The target is Carrier domain-containing protein.

Target sequence: MNTQLMIPQEREQLHSLIREKLECAEEIEDTTLVRELPGVDSMKLLRLLGAVELGFQVNLGFEAIPQVQTVRDIEHLICDSRERYASRAS

Starting binder: SKLSKEDREILEDKFQKFLSRLKKRYPGKSKKVIKELKKFFKKDAKYFDPEVLDFFFELIEKEANQ

This is the structural model for those sequences.
């Protein structure tokens, strides 16, 4: 179950990464359609996912690319991955 | 047109991580792993730039020929 929400600080961190990696000066909201942002292509999205993995200590693969439409989709991917990462035996 | 060296390194890293997850899901089933790789990229090809997709299929073929 992936109903956990990001805290406001983490949401701001994600929005900053999106602006940086997708080279976007526009306002970012949870409903923002990332693929419709100017100049966004699959390589930029893959670079973004790499940065998210590092910043949030999660695993995101390109099998997630078809699922990414909005910023909220990225948030859900992070939360889902955190559940799996947190449940691993060390 | 051309992928930079940095882009190829990112794509290779993502490919290897995806491959590793599939191998864990299908242990000992290398043909199944190759089939699932091809299925994914064929099904969702529209979400990838053509040069990125071409690079992934090159990696898939190299993996299949090991």
């Amino acid at each position: 179950m992936n109903t956990q929400l990001m805290i406001p600080q983490e949401r701001e961190q994600l929005h900053s990464l999106i602006r940086e990696k997708l080279e976007c000066a526009e306002e970012i909201e949870d409903t923002t359609l990332v693929r419709e942002l100017p100049g966004v292509d699959s390589m930029k999205l893959l670079r973004l996912l790499g940065a998210v993995e590092l910043g949030f200590q999660v695993n995101l693969g390109f099998e997630a690319i078809p699922q990414v439409q909005t910023v909220r989709d990225i948030e859900h991917l992070i939360c889902d991955s955190r559940e799996r990462y947190a449940s691993r035996a060390s | 047109s051309k992928l930079s060296k940095e882009d190829r390194e990112i794509l290779e890293d993502k490919f290897q991580k995806f491959l590793s997850r599939l191998k864990k899901r299908y242990p000992g089933k290398s043909k199944k792993v190759i089939k699932e790789l091809k299925k994914f990229f064929k099904k969702d090809a529209k979400y990838f730039d053509p040069e990125v997709l071409d690079f992934f299929f090159e990696l898939i073929e190299k993996e299949a020929n090991q």

All structures and outcomes here are computed predictions, plausible but never checked by measurement.

Q: The starting binder is the first parent. What follows from mutating its tyrosine 47 to asparagine in helix 2 and aspartate 49 to serine in the next loop?

A: The pair is predicted to impair binding, so the parent stays. Asn47 still touches target Arg35 and Pro66, while Ser49 keeps hydrogen bonds to target Ser42 but stops packing against it. Either smaller side chain could be responsible.

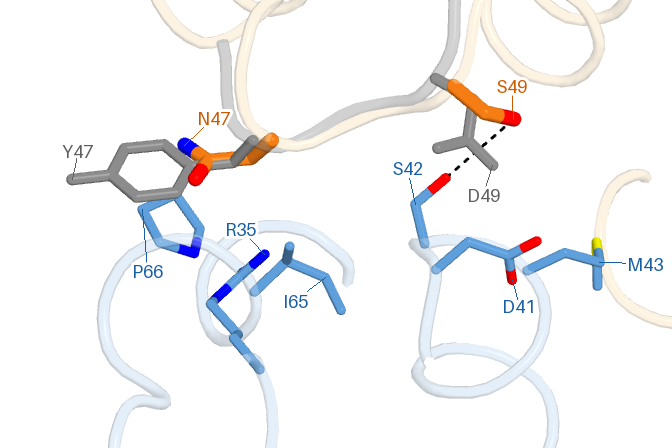
Tyrosine 47 to asparagine and aspartate 49 to serine, old side chains gray and new orange, with target residues including Ser42 and Pro66 in blue. Each close-up shows one of several predicted models, with close polar atoms joined by dashes; the discussion ignores those that don't recur across predictions.

Q: What about glutamate 6 to aspartate and arginine 25 to lysine, both in helix 1?

A: They are predicted to be harmless, but bring no gain and are not kept. Both preserve charge, and neither position steadily touches the target before or after.

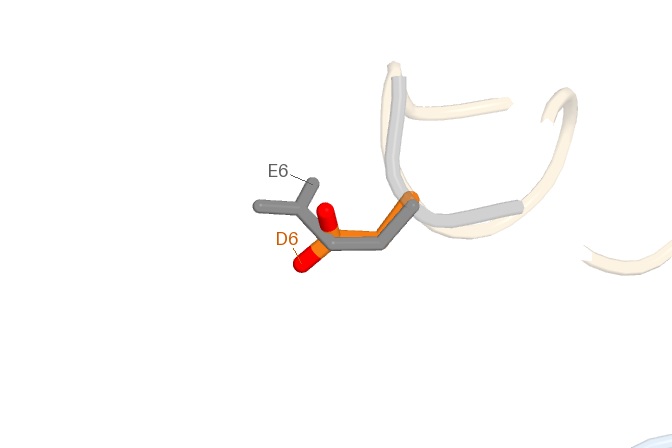
Glutamate 6 to aspartate, with no target residue near enough to draw.

Q: How does phenylalanine 18 to tyrosine in helix 1 fare with aspartate 49 to glutamate?

A: This mutant is expected neither to help nor to hurt, and is set aside. Tyr18 preserves the ring's contacts with target Phe62 and Glu63. Glu49, like aspartate, hydrogen-bonds to target Ser42 beside the like-charged Asp41.

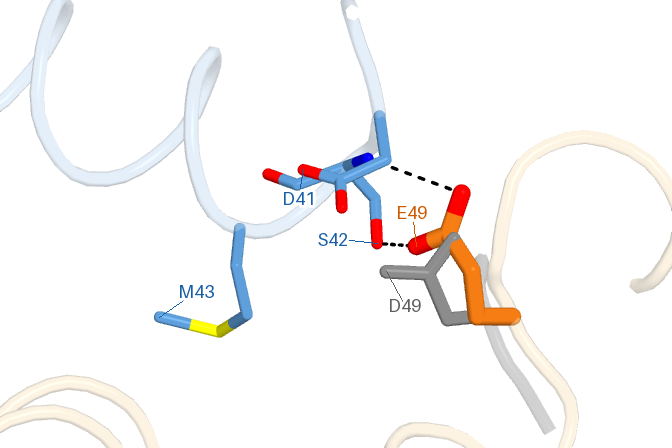
Aspartate 49 to glutamate, with target Asp41, Ser42 and Met43.

Q: What comes of leucine 11 to tyrosine in helix 1 plus valine 52 to threonine in helix 3?

A: They are predicted to be very harmful and are dropped. Leu11 lies against target Met43, and Val52 grazes target Ser42, Met43 and Leu46. The mutant cannot be placed reliably, so crowding or added polarity at this greasy patch is only a guess.

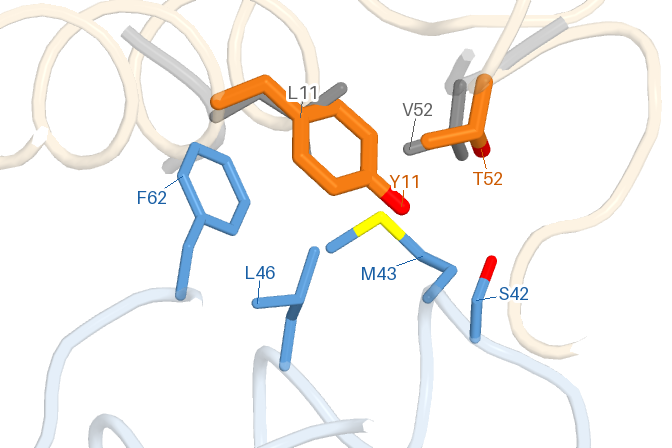
Leucine 11 to tyrosine and valine 52 to threonine, near target Met43 and Leu46.

Q: And leucine 11 to valine, with aspartate 44 to phenylalanine in helix 2?

A: Together they are predicted to improve binding, making this mutant the parent. Val11 retains the contact with target Met43, and Phe44 that with target Pro66. A ring may suit proline's nonpolar surface better than a charge does, but neither mutation is tested alone.

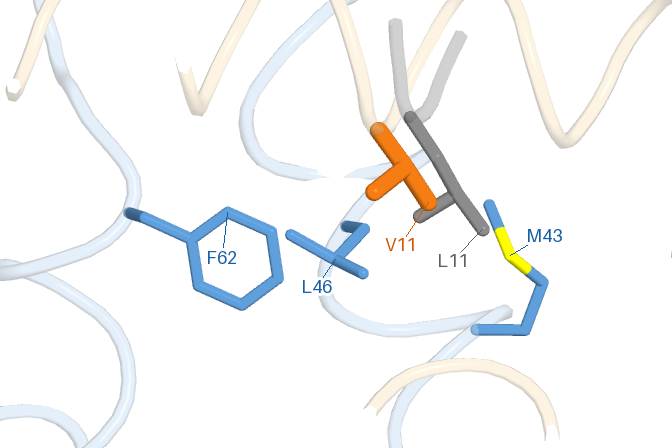
Leucine 11 to valine, with target Met43, Leu46 and Phe62.

Q: What does phenylalanine 44 to methionine do?

A: It is predicted to be harmless, and Phe44 stays. Methionine also covers target Pro66, suggesting that a ring is unnecessary. Nearby contacts shift: binder Phe48 gains target Leu46, for example, while binder Tyr47 loses target Arg35.

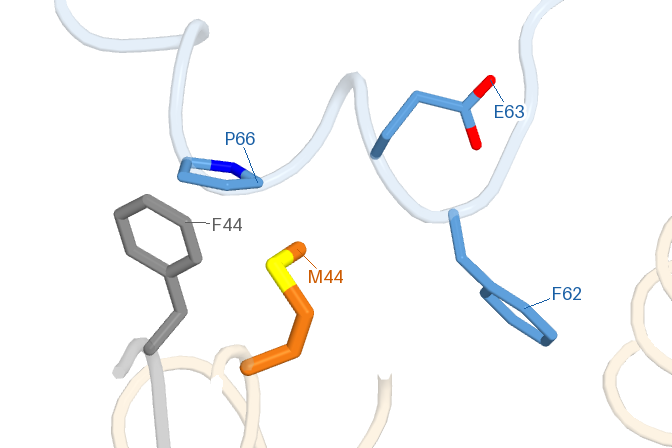
Phenylalanine 44 to methionine, with target Phe62, Glu63 and Pro66.

Q: How about phenylalanine 56 to methionine, in helix 3?

A: No real change in binding is expected, so the parent stands. Either hydrophobic side chain rests against target Phe62, which may make them interchangeable.

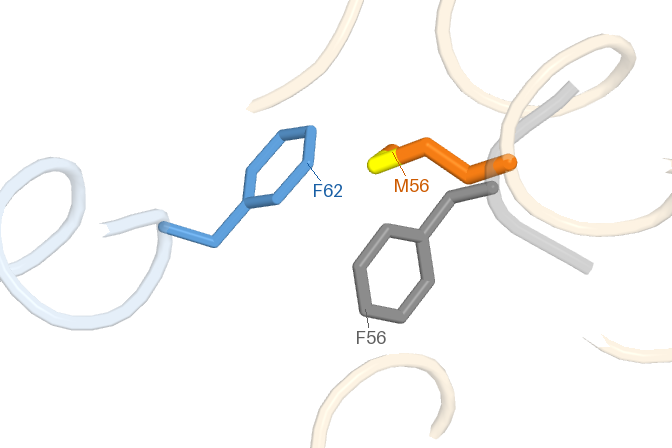
Phenylalanine 56 to methionine, beside target Phe62.

Q: What is the effect of leucine 3 to glutamate, in the loop before helix 1?

A: It is expected to hurt and is discarded. Leu3 only brushes target Met43, whereas Glu3 forms a salt bridge with target Arg47. The new charge pair apparently does not compensate for losing leucine.

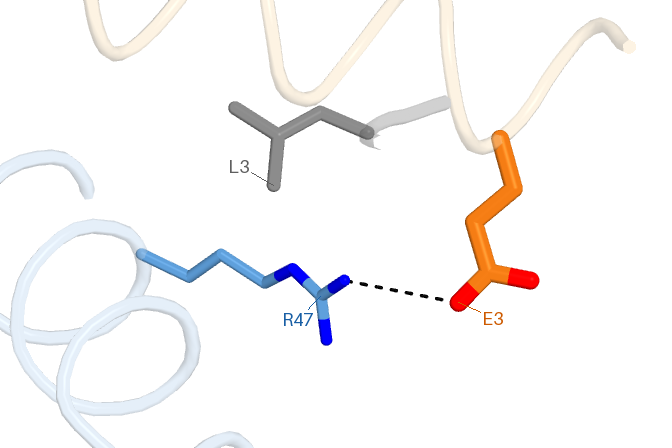
Leucine 3 to glutamate near target Arg47, with the old binder overlaid on the new pose.

Q: What happens with aspartate 7 to asparagine in helix 1 and phenylalanine 48 to leucine in the loop after helix 2?

A: The combination is predicted to be harmful and is not kept. At binder position 7, a salt bridge to target Arg47 becomes a hydrogen bond. Leu48 reaches target Phe62 but loses Ile65, and some packing elsewhere disappears. Any of these losses could matter.

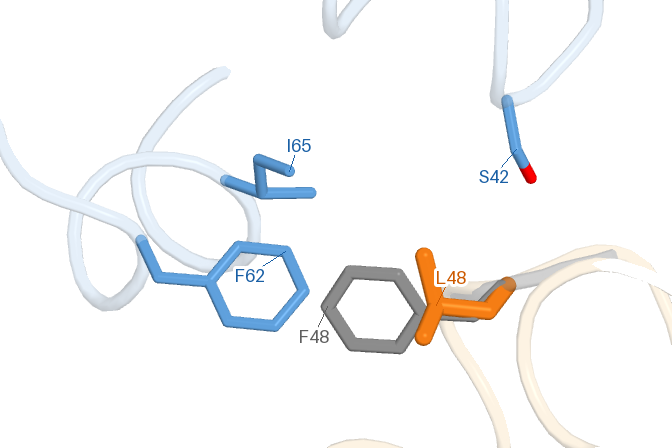
Phenylalanine 48 to leucine, with target Ser42, Phe62 and Ile65.

Q: How does aspartate 49 to tyrosine fare?

A: It is predicted to impair binding severely, so Asp49 remains. Tyr49 keeps the backbone hydrogen bond to target Ser42, but loses the side-chain bond and packing there. Removing the charge beside target Asp41 seems poor compensation.

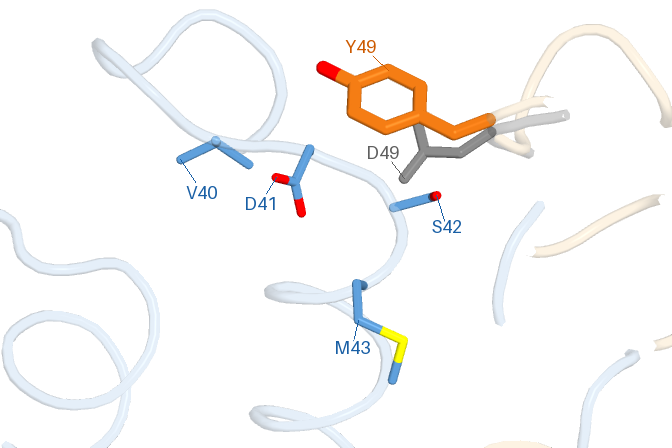
Aspartate 49 to tyrosine, with target Asp41, Ser42 and Met43.

Q: What about arginine 21 to methionine, in helix 1?

A: The mutation is predicted to be harmless, though it is not adopted. A salt bridge with target Glu63 gives way to a glancing contact, suggesting that this bridge contributes little.

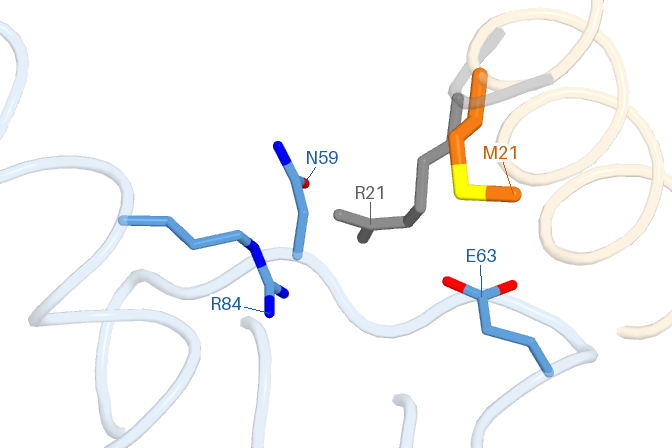
Arginine 21 to methionine, with target Asn59, Glu63 and Arg84.

Q: And arginine 21 to glutamate together with aspartate 49 to glutamine?

A: Binding is expected to stay about level, and the parent is retained. Glu21 loses the bridge to target Glu63 and finds no steady partner. Gln49 hydrogen-bonds to target Ser42 and the backbone of Met43, so hydrogen bonding may matter more here than charge.

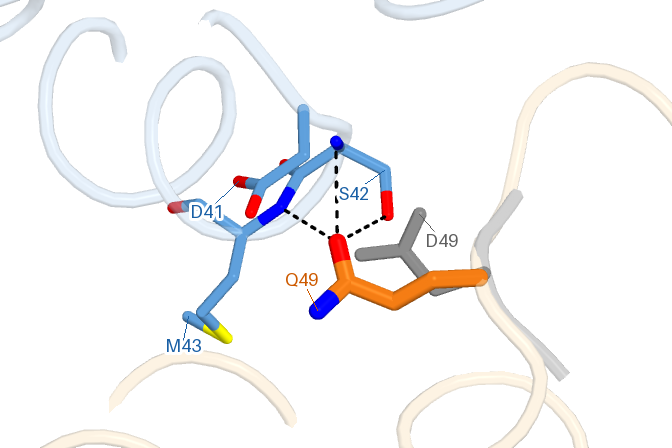
Aspartate 49 to glutamine, with target Asp41, Ser42 and Met43.

Q: What follows from valine 52 to isoleucine and phenylalanine 56 to tyrosine?

A: These mutations are expected to hurt, and both are dropped. Val52 touches target Phe62, while Ile52 instead meets target Ser42, Met43 and Leu46. Tyr56 stays against target Phe62. Extra bulk or the new hydroxyl may fit poorly, but the contacts do not settle it.

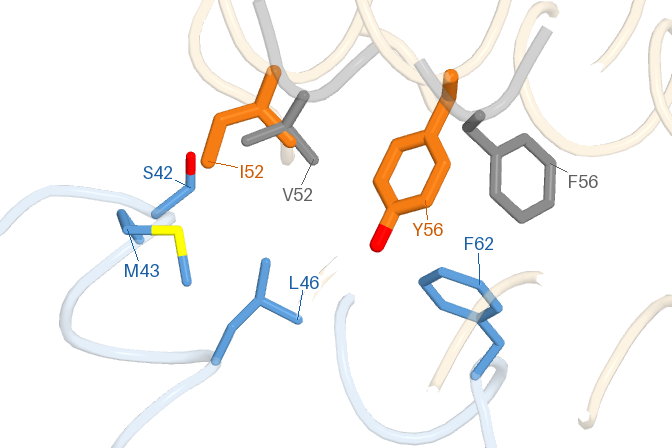
Valine 52 to isoleucine and phenylalanine 56 to tyrosine, with target Ser42, Met43, Leu46 and Phe62.

Q: What does lysine 14 to phenylalanine do in helix 1?

A: It is predicted to be helpful, and the mutant becomes the parent. Lys14 lies along target Leu46, Leu49, Gly61 and Phe62, with a salt bridge to Glu53 and a backbone hydrogen bond to Phe62. Phe14 gives up both bonds but extends the packing to target Gly50 and Glu53. A ring probably fills this largely nonpolar site better, even though binder Phe48 loses touch with target Phe62.

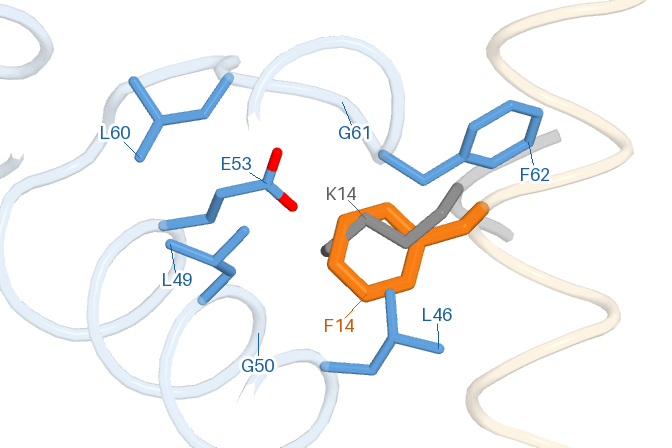
Lysine 14 to phenylalanine, with target Leu46, Leu49, Gly50, Glu53 and Phe62.

Q: How about leucine 3 to glutamine?

A: This is predicted to impair binding, so Leu3 stays. In this parent it packs against target Met43, while Gln3 merely skims target Arg47. Both polar replacements thus point to a preference for a hydrophobic residue.

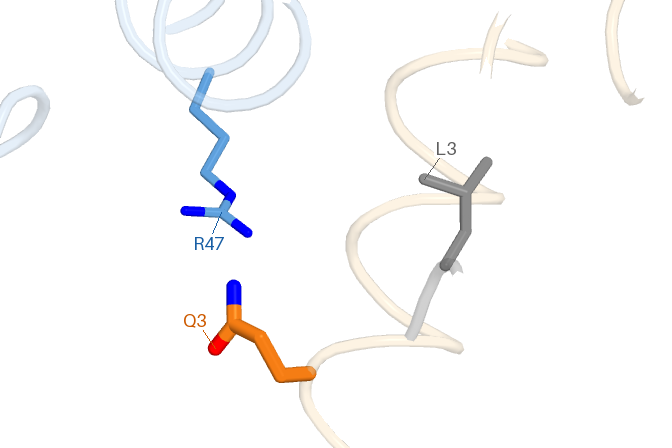
Leucine 3 to glutamine near target Arg47, with the old binder overlaid on the new pose.

Q: What comes of lysine 17 to glutamine in helix 1 with phenylalanine 44 to asparagine?

A: The pair is predicted to be harmless, and the parent is unchanged. Gln17 trades a salt bridge with target Glu53 for faint contacts with target Glu53 and Asn59. Asn44 still meets target Pro66, again suggesting that no ring is needed.

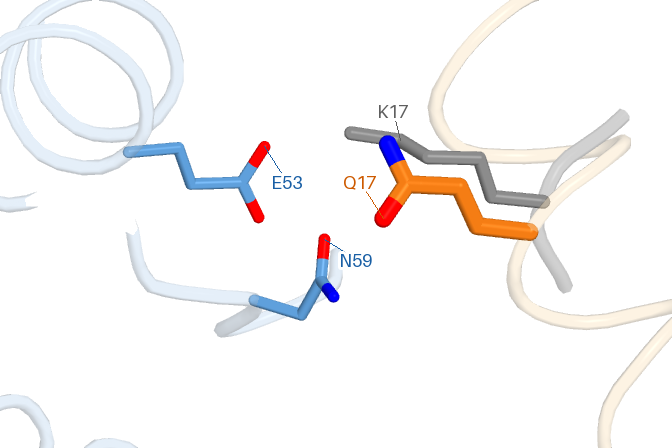
Lysine 17 to glutamine, with target Glu53 and Asn59.

Q: And isoleucine 10 to leucine, in helix 1?

A: It is expected to make little difference and is not carried forward. The side chain keeps target Leu46 and exchanges target Met43 for Arg47, apparently an even trade.

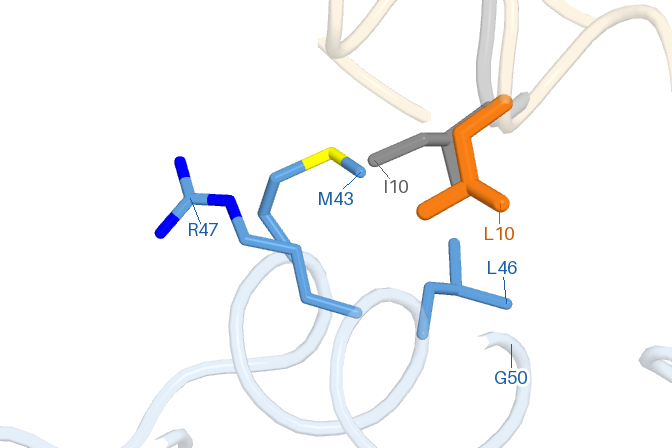
Isoleucine 10 to leucine, with target Met43, Leu46 and Arg47.

Q: What happens with phenylalanine 14 to valine plus aspartate 49 to phenylalanine?

A: They are expected to hurt badly and are discarded. No trustworthy pose emerges, so the new contacts are unknown. Valine is probably too small to span target Leu46 to Phe62, and a phenylalanine side chain cannot hydrogen-bond to target Ser42. Either or both could explain the result.

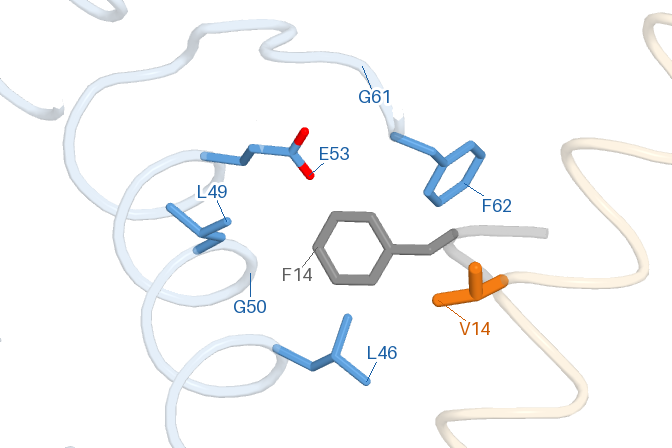
Phenylalanine 14 to valine, with target Leu46, Leu49, Glu53 and Phe62.

Q: What about phenylalanine 56 to valine and lysine 62 to glutamate, both in the binder's helix 3?

A: The pair is predicted to improve binding, and both are kept. Val56 only grazes target Phe62, where the old ring packed, while binder Phe48 regains its contact there. Binder position 62 has no steady target partner in either form. Repacking or the shift in charge might contribute, but the two mutations cannot be separated.

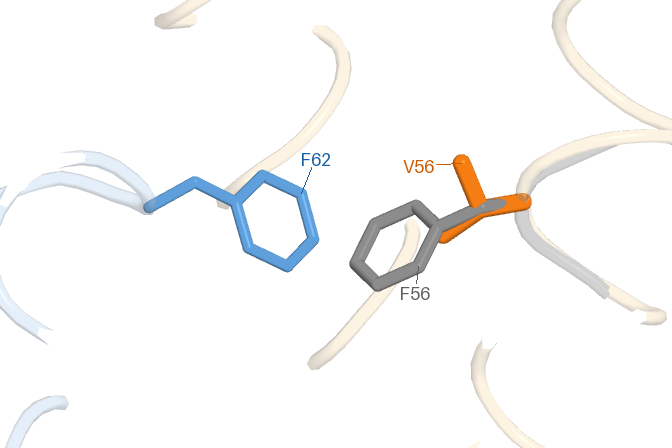
Phenylalanine 56 to valine, beside target Phe62.

This last mutant is the best overall and is predicted to bind far better than the start. It carries leucine 11 to valine, lysine 14 to phenylalanine, aspartate 44 to phenylalanine, phenylalanine 56 to valine and lysine 62 to glutamate.

Final binder: SKLSKEDREIVEDFFQKFLSRLKKRYPGKSKKVIKELKKFFKKFAKYFDPEVLDFVFELIEEEANQ

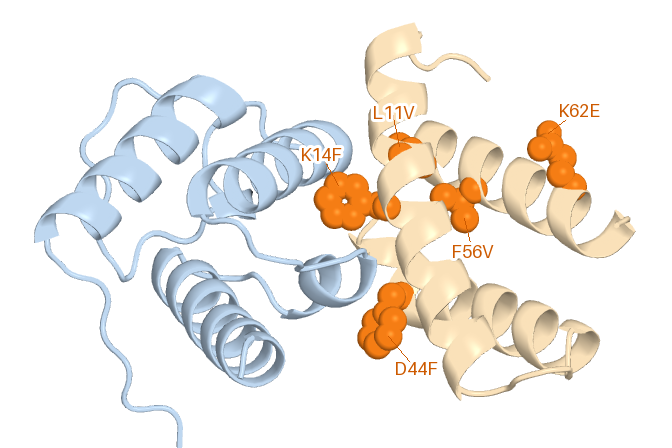
The final complex, target pale blue and binder pale orange, with side chains that differ from the start as orange spheres.

The predictions favor a binder that covers the target's nonpolar surface. Phenylalanine at binder position 14, against target Leu46, Leu49 and Phe62, is the only gain traced to a single mutation. Binder Phe18, Phe40, Phe41 and Phe48 also surround target Phe62, while the aliphatic Ile10, Val11 and Val52 cover target Met43. Leucine is preferred to polar residues at binder position 3.

Binder position 49 favors a side chain that hydrogen-bonds to target Ser42, such as aspartate, glutamate or glutamine, and aromatic rings there are best avoided. The salt bridge from binder Asp7 to target Arg47 may be worth keeping, whereas those from binder positions 17 and 21 appear dispensable. Binder position 44 accepts varied neutral side chains against target Pro66, and position 56 accepts smaller hydrophobic ones. Paired mutations suggest, less certainly, avoiding tyrosine at binder positions 11 and 56, replacements for Val52, and smaller residues at 47 and 48.